# Editing a nanobody against a Bacillales acetyl-CoA acetyltransferase

The target is acetyl-CoA acetyltransferase from Bacillales, possibly a single domain of it.

Target sequence: MGIQAGMQQRVLYQADNQYVQNLKSVRHHLHNVCRQHVNQLVQVQTMDGQIVTGRILGCDRGLFYLGVQQHGGQRAFFGSSDEAILTLVLYELLVITLLYT

Starting nanobody, numbered sequentially along the chain: QVQLVESGGGMVQPGGSLRLSCAASGFTFGDYIMAWVRRAPGKGPEWVSTIIANLGTTYYADSVKGRFTISRDNAKNTLYLQMNSLKPEDTALYYCARGRRKLVNPRGVDYDYWGQGTQVTVSS

In silico complex, binder last:
């Protein structure tokens, strides 16, 4: 006597509980860094080895926004800022270093 | 499928006010930098204003600074442009535009999706 199978689901991956807690802690910490250092100049290093200098614009959910200068980096003809907005994935950030100028 | 639908344009006398809306669908609206760009008759696109996602950081062209206010309501997937003290030179077709995912020049016109536009006409 067989059991008729209906729609079946199989978990292919489940993150470890400790790993999940670590991610939540990192997200909380990075959001606090964003809030505390808005507009401050930082250097950011990512998992893929990218090193970027810019102003912290903020974090939202899993995204990190950085204002970067388009150097060599000429001012526009009318004196407007040449800053671009770089969007980074928050969990790929390794190091955020506050820069003084 | 990405859709941007502008509304709220019309005819108004100099000094008047209008509020533009842009209804967004087909993407996670809160993740994207959004902008207003306008095209006056016979001219190319002119950037007006940009807003970062849910941060509230805003940018304005010098020609509209102090008169226009960009805002967004991510719960309603809607972008707004409040236009006060309108001048004849503000007459244009106003477009809602979505920023590229990674790098956006907030003062540029290089956006990946655009609406059909809403006409604003300022004349006596």
């Amino acid at each position: 006597m067989g059991i008729q199978a209906g729609m079946q689901q199989r978990v292919l991956y489940q993150a470890d509980n400790q790993y999940v807690q670590n991610l939540k802690s990192v997200r909380h910490h990075l959001h606090n860094v964003c809030r505390q250092h808005v507009n401050q100049l930082v250097q950011v290093q990512t998992m893929d080895g990218q090193i970027v200098t810019g102003r912290i614009l903020g974090c939202d959910r899993g995204l990190f926004y950085l204002g970067v200068q388009q150097h060599g980096g000429q001012r526009a003809f009318f004196g407007s800022s040449d800053e671009a907005i770089l969007t980074l994935v928050l969990y790929e950030l390794l190091v955020i270093t506050l820069l003084y100028t | 499928q990405v859709q941007l639908v502008e509304s709220g344009g019309g005819m108004v006398q100099p000094g008047g006010s209008l509020r533009l809306s842009c209804a967004a669908s087909g993407f996670t609206f809160g993740d994207y930098i959004m902008a207003w760009v306008r095209r006056a008759p016979g001219k190319g696109p002119e950037w007006v204003s940009t807003i970062i996602a849910n941060l509230g950081t805003t940018y304005y062209a010098d020609s509209v600074k102090g008169r226009f206010t960009i805002s967004r309501d991510n719960a309603k997937n809607t972008l707004y442009l409040q236009m006060n003290s309108l001048k004849p030179e503000d007459t244009a077709l106003y477009y809602c535009a979505r920023g590229r995912r990674k790098l956006v020049n907030p003062r540029g016109v290089d956006y990946d999706y655009w609406g059909q536009g809403t006409q604003v006409t300022v004349s006596s």

All structures and effects of edits described here come from computational prediction, not from measurement.

Design 1. The binder's Lys102, in CDR3, rests against target Leu86 and forms a backbone-to-backbone hydrogen bond with Thr87. What happens when Lys102 to Asp reverses its charge? Result: The edit is expected to help, and this design becomes the current lead. Asp102 keeps the backbone bond but gives up the Leu86 contact. No new contact explains the gain, though a long, positive side chain may be poorly suited here.

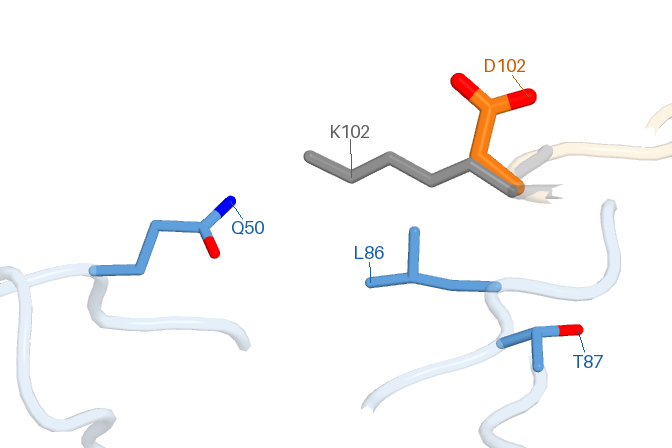
Lys102 to Asp, with the old side chain in gray, the new one in orange, and target Gln50, Leu86 and Thr87 in blue. Each close-up shows one of several predicted models, with close polar atoms joined by dashes; the discussion ignores those that don't recur across predictions.

Design 2. Next along CDR3, Leu103 lies against Ala84 and Leu86 on a target strand. How does the similarly sized but polar edit Leu103 to Asn fare? Result: Predicted affinity is lower, so leucine stays. The variant cannot be placed reliably on the target, but an amide is probably a poor partner for these nonpolar side chains.

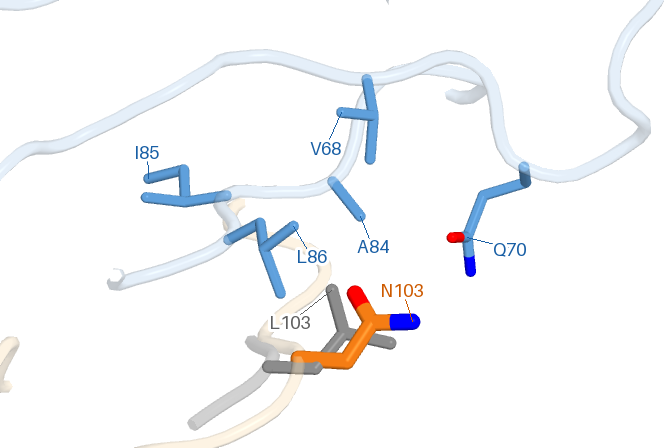
Leu103 to Asn, shown with target Val68, Gln70, Ala84, Ile85 and Leu86.

Design 3. Asn105 in CDR3 hydrogen-bonds to Gln70 in a target loop. What does Asn105 to Arg do? Result: Predicted binding is about the same, and the edit is not kept. Arginine touches Gln70 without the hydrogen bond. Elsewhere, binder Leu55 gains contact with target Asp60, while binder Pro106 loses target Ala84 and binder Arg107 loses a hydrogen bond to the target's Ser80 backbone. These changes may roughly cancel.

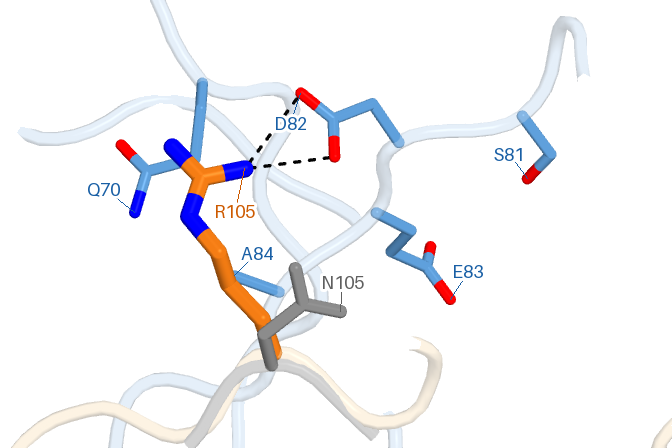
Asn105 to Arg, with target Gln70 and Ser81 through Ala84.

Design 4. Gly30 in CDR1 makes a backbone hydrogen bond to target Arg61, and binder Leu103 touches target Ala84 and Leu86. What follows from combining Gly30 to Arg with Leu103 to Ile? Result: The pair is predicted to stabilize the complex, and both edits enter the current lead. Arg30 forms a salt bridge with target Asp60 and lies against Arg61 despite their like charges. Ile103 keeps leucine's partners. The salt bridge is a plausible source of the gain, but neither edit is tested alone.

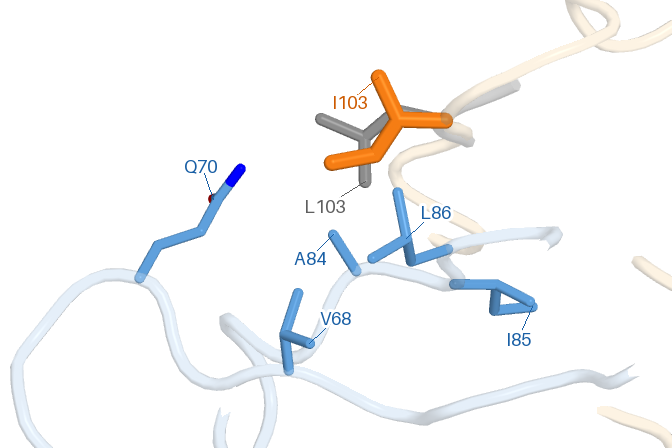
Leu103 to Ile, shown with target Val68, Gln70, Ala84, Ile85 and Leu86.

Design 5. Asn54 in CDR2 sits against target Asp60. How does Asn54 to His, which exchanges an amide for a ring, compare? Result: It is predicted to diminish binding and is dropped. Histidine still touches Asp60, so the contacts do not explain the loss. The larger ring may simply fit less comfortably.

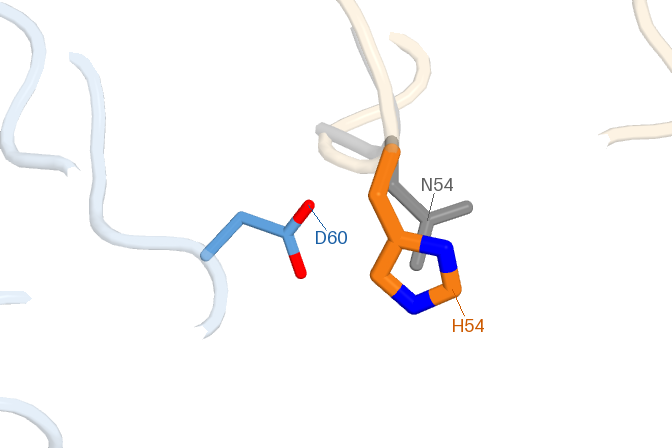
Asn54 to His beside target Asp60.

Design 6. The methyl group of Ala53 in CDR2 meets Tyr65 on a target strand. What is the effect of offering that tyrosine an aromatic partner with Ala53 to Trp? Result: Predicted affinity is far lower, and alanine stays. No dependable bound arrangement emerges. The likely reason is that a space suited to a methyl group cannot hold an indole ring.

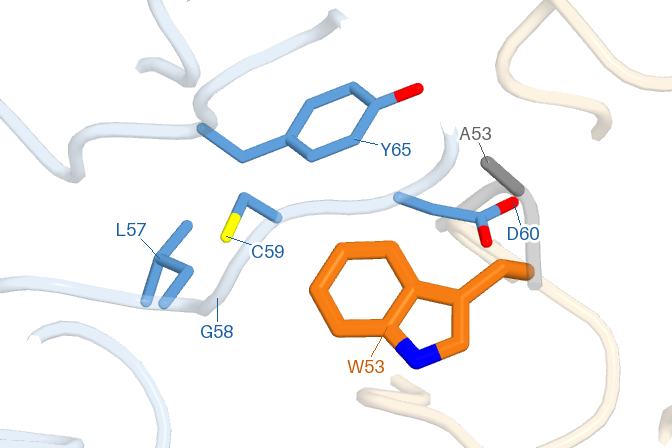
Ala53 to Trp, with target Leu57 through Asp60 and Tyr65.

Design 7. The binder's Arg30 pairs with target Asp60 and touches Arg61, while Pro106 in CDR3 contacts target Ala84 and Ile85. How do Arg30 to Lys and Pro106 to Asn fare together? Result: They are expected to hurt greatly, and neither is kept. The modelled complex is too uncertain to read contacts from. Lysine preserves the charge, whereas asparagine removes a rigid, nonpolar ring, but either edit could be responsible.

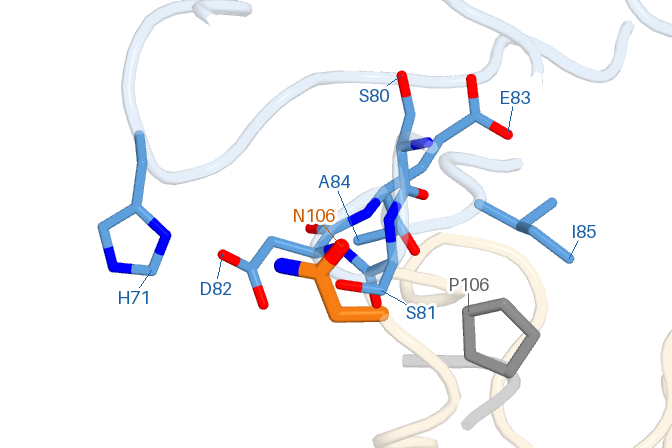
Pro106 to Asn overlaid on the earlier design's pose, with target His71 and Ser80 through Ile85.

Design 8. In CDR3, Asp102 and Val104 bond backbone to backbone with target Thr87 and Ile85, respectively. What do Asp102 to Ile and Val104 to Ala do to the design? Result: The pair is predicted to destabilize the complex severely, so the current lead stands. The variant has no reliable placement. Beta-branched valine favors an extended backbone more than alanine does, so strand pairing may suffer, although the two effects cannot be separated.

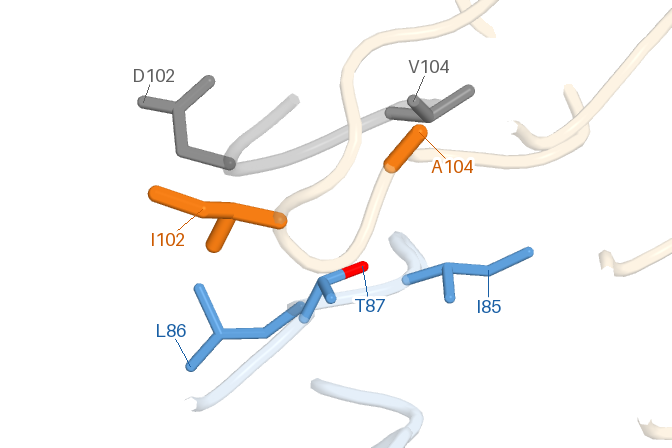
Asp102 to Ile and Val104 to Ala overlaid on the earlier design's pose, with target Ile85, Leu86 and Thr87.

Design 9. The binder's Pro106 nestles against target Ala84 and Ile85. What comes of exchanging one ring for another with Pro106 to Tyr? Result: Predicted affinity falls sharply, and proline is retained. Tyrosine touches target Glu83 and Ile85 and hydrogen-bonds to Glu83, but no longer meets Ala84. Proline probably holds CDR3 in a useful shape, which a new hydrogen bond cannot make up for.

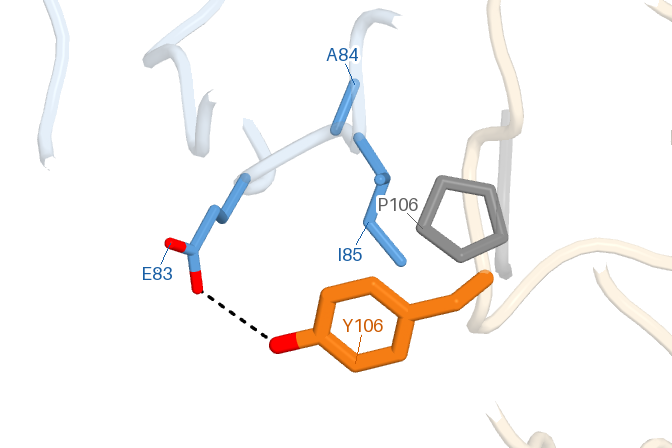
Pro106 to Tyr beside target Glu83, Ala84 and Ile85.

Design 10. Ile33 in CDR1 makes a hydrophobic contact with target Ile85. Does trimming one carbon with Ile33 to Val matter? Result: The edit is expected to hurt and is set aside. Valine still reaches Ile85, but binder Asn54 loses contact with target Asp60. The shorter side chain may fill the space less well and let the binder shift.

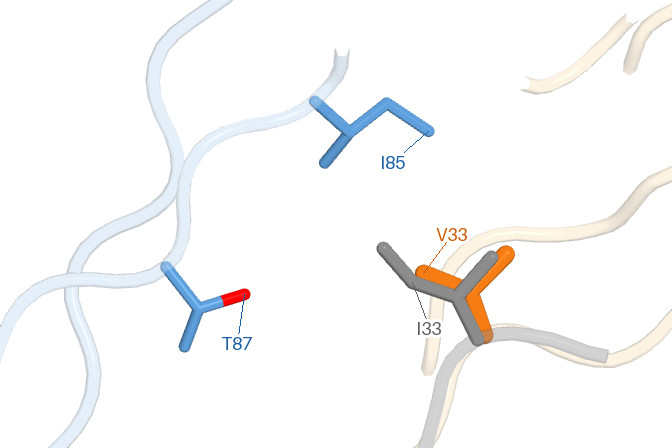
Ile33 to Val, with target Ile85 and Thr87.

Design 11. In CDR2, Asn54 touches target Asp60 and Tyr59 leans on target Ile85. What happens with Asn54 to Pro plus Tyr59 to Thr? Result: Together they are predicted to diminish binding greatly, and both are discarded. No trustworthy pose is available. Proline could distort the loop, and threonine could leave Ile85 less covered, but each edit's share is unknown.

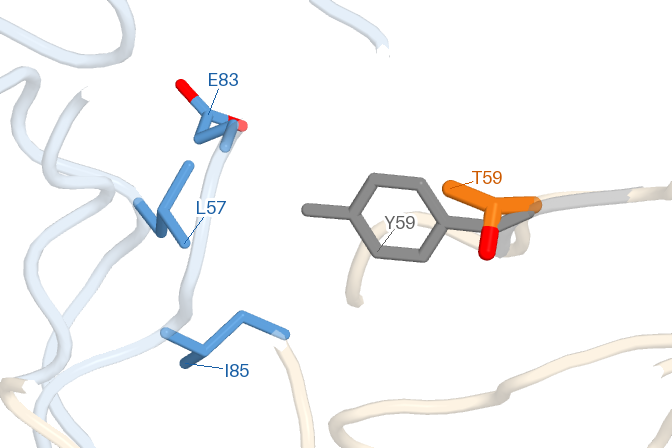
Tyr59 to Thr overlaid on the earlier design's pose, with target Leu57, Glu83 and Ile85.

Design 12. The binder's Asp102 meets the target through its backbone bond to Thr87. How does the bulky, uncharged edit Asp102 to Trp compare? Result: Predicted affinity is essentially unchanged, and aspartate stays. Tryptophan keeps the bond and adds contact with target Thr87 and Val89. Since such different residues do equally well, the gain in design 1 may owe more to removing lysine than to adding negative charge.

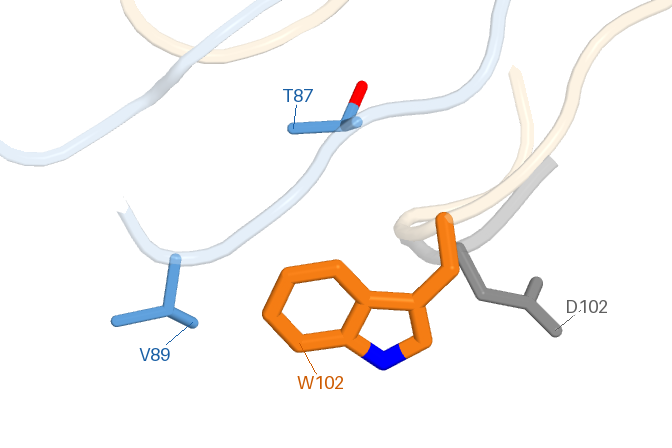
Asp102 to Trp beside target Thr87 and Val89.

Design 13. Val104 in CDR3 pairs its backbone with that of target Ile85. What does one extra carbon, Val104 to Ile, bring? Result: The edit is predicted to destabilize the complex and is not kept. The backbone bond survives, but binder Asp31 loses its salt bridge with target Arg61. The added bulk may nudge the binder, though the local contacts show no cause.

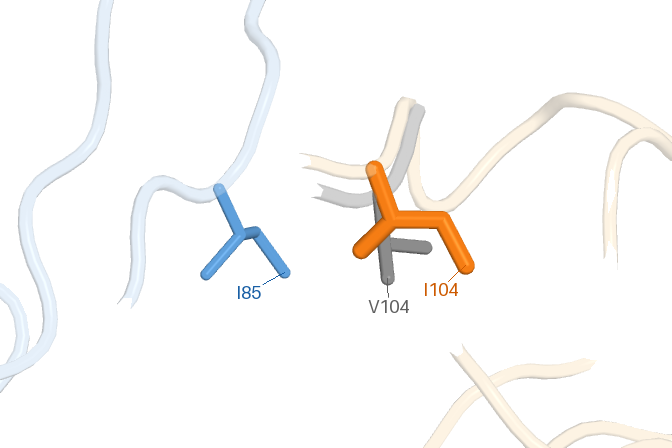
Val104 to Ile beside target Ile85.

Design 14. The binder's Thr57, in CDR2, only grazes the target's Leu57. What is the effect of Thr57 to Ile? Result: It is predicted to boost binding and joins the current lead. Isoleucine now sits against that leucine. Replacing a hydroxyl with a longer hydrocarbon branch probably turns a marginal contact into a useful hydrophobic one.

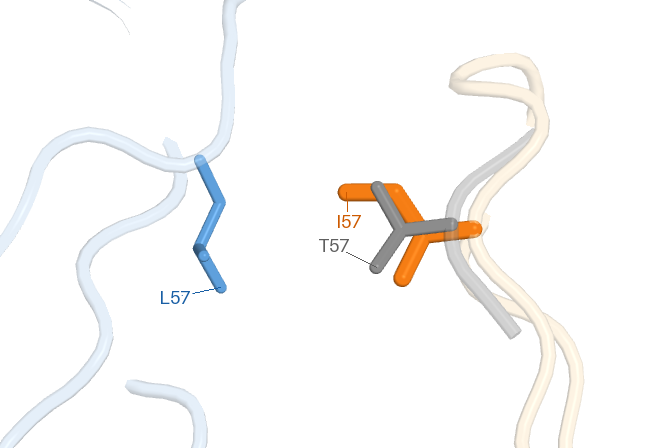
Binder Thr57 to Ile beside target Leu57.

Design 15. Thr28 in CDR1 lies just within reach of Arg61 in a target loop. What does removing a methyl group with Thr28 to Ser do? Result: The edit is expected to make little difference, and threonine remains. Serine brushes Arg61 just as lightly, suggesting that the methyl group contributes little.

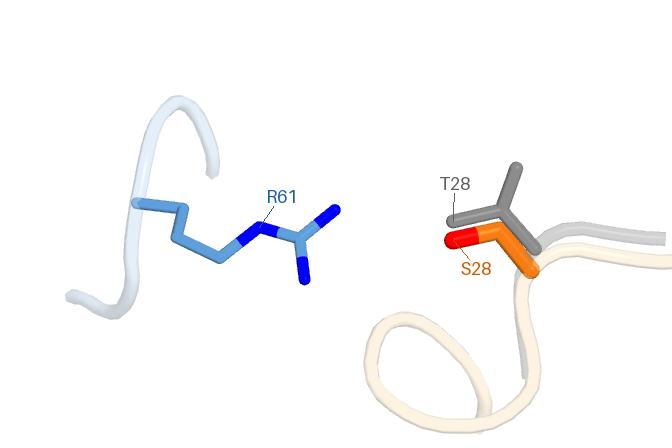
Thr28 to Ser beside target Arg61.

Design 16. Leu55 in CDR2 lies across target Leu57, Gly58 and Tyr65, while binder Val104 bonds to the backbone of target Ile85. How do Leu55 to Trp and Val104 to Ile fare together? Result: Predicted affinity is much lower, and neither is adopted. Trp55 leaves target Leu57 and Tyr65, touching Cys34, Arg35, Val38 and Gly58 and hydrogen-bonding to the Cys59 backbone. Ile104 keeps its bond and presses against Ile85. Binder Ile52 gains target Leu57 and binder Ile57 gains target Val38 and Asn39, but binder Asp31 loses its bridge to target Arg61. The drop exceeds that in design 13, suggesting that tryptophan adds harm despite the new contacts.

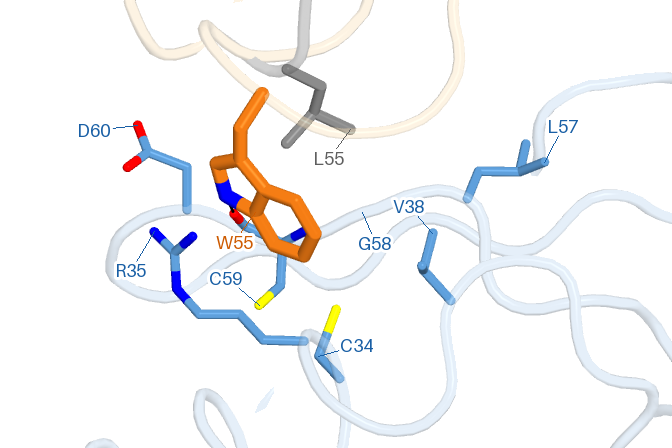
Leu55 to Trp, with target Cys34, Arg35, Val38 and Leu57 through Asp60.

Design 17. Asp31 in CDR1 forms a salt bridge with target Arg61 and touches Leu63. What happens when Asp31 to Trp trades charge for nonpolar surface? Result: The trade is expected to hurt, so aspartate stays. Tryptophan keeps the Leu63 contact but cannot form the salt bridge, which probably accounts for the loss.

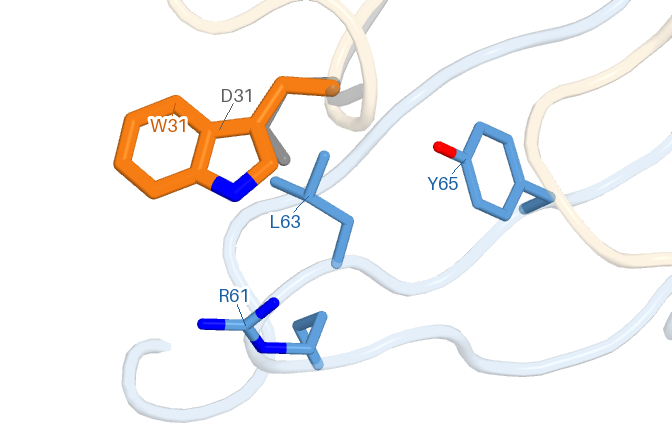
Asp31 to Trp, with target Arg61, Leu63 and Tyr65.

Design 18. The binder's Val104 still shares a backbone bond with target Ile85. How does Val104 to Ile fare alone, now that the current lead carries Ile57? Result: Predicted affinity is again lower, and valine stays. The backbone bond persists and this time no salt bridge is lost, so the contacts leave the penalty unexplained. The drop is smaller than in design 16, which supports a separate cost for Trp55.

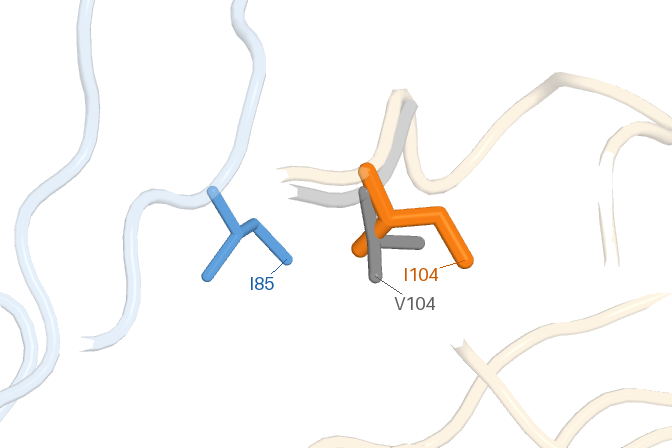
Val104 to Ile, shown with target Ile85.

The best design overall is design 14, which carries Gly30 to Arg, Thr57 to Ile, Lys102 to Asp and Leu103 to Ile. Its predicted affinity is far higher than the starting nanobody's, and its interface is modelled with moderate confidence.

Final sequence: QVQLVESGGGMVQPGGSLRLSCAASGFTFRDYIMAWVRRAPGKGPEWVSTIIANLGITYYADSVKGRFTISRDNAKNTLYLQMNSLKPEDTALYYCARGRRDIVNPRGVDYDYWGQGTQVTVSS

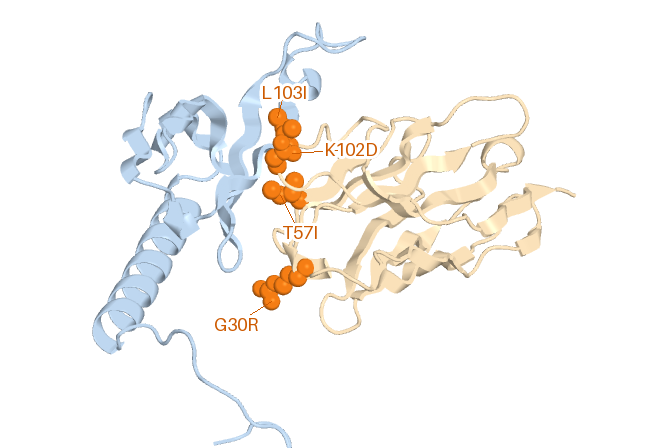
The final complex, with the target in pale blue, the binder in pale orange and the side chains that differ from the start as orange spheres.

The predictions favor a binder whose CDR3 pairs with the target strand at Ile85 and Thr87, through the backbones of binder positions 104 and 102. Position 104 prefers valine even to isoleucine, while 102 does better with aspartate or tryptophan than with lysine. Position 103 suits a branched hydrophobic residue against target Ala84 and Leu86, and 106 favors proline.

In CDR1 and CDR2, they favor closely fitted nonpolar side chains: Ile33 on target Ile85, a small Ala53 on target Tyr65, and Leu55 and Ile57 around target Leu57. Binder Ile52 and Tyr59 also line this surface, though neither is tested alone. Near target Asp60 and Arg61, the favored binder residues are polar: Asp31 opposite the arginine, and Asn54 and possibly Arg30 opposite the aspartate.

The predictions argue against tryptophan at binder positions 31, 53 and 55, histidine at 54, asparagine at 103, tyrosine at 106 and shortening Ile33. Extra contacts from a bulky ring do not in themselves raise predicted affinity here, whereas modestly extending a side chain toward a nearby hydrophobic partner can.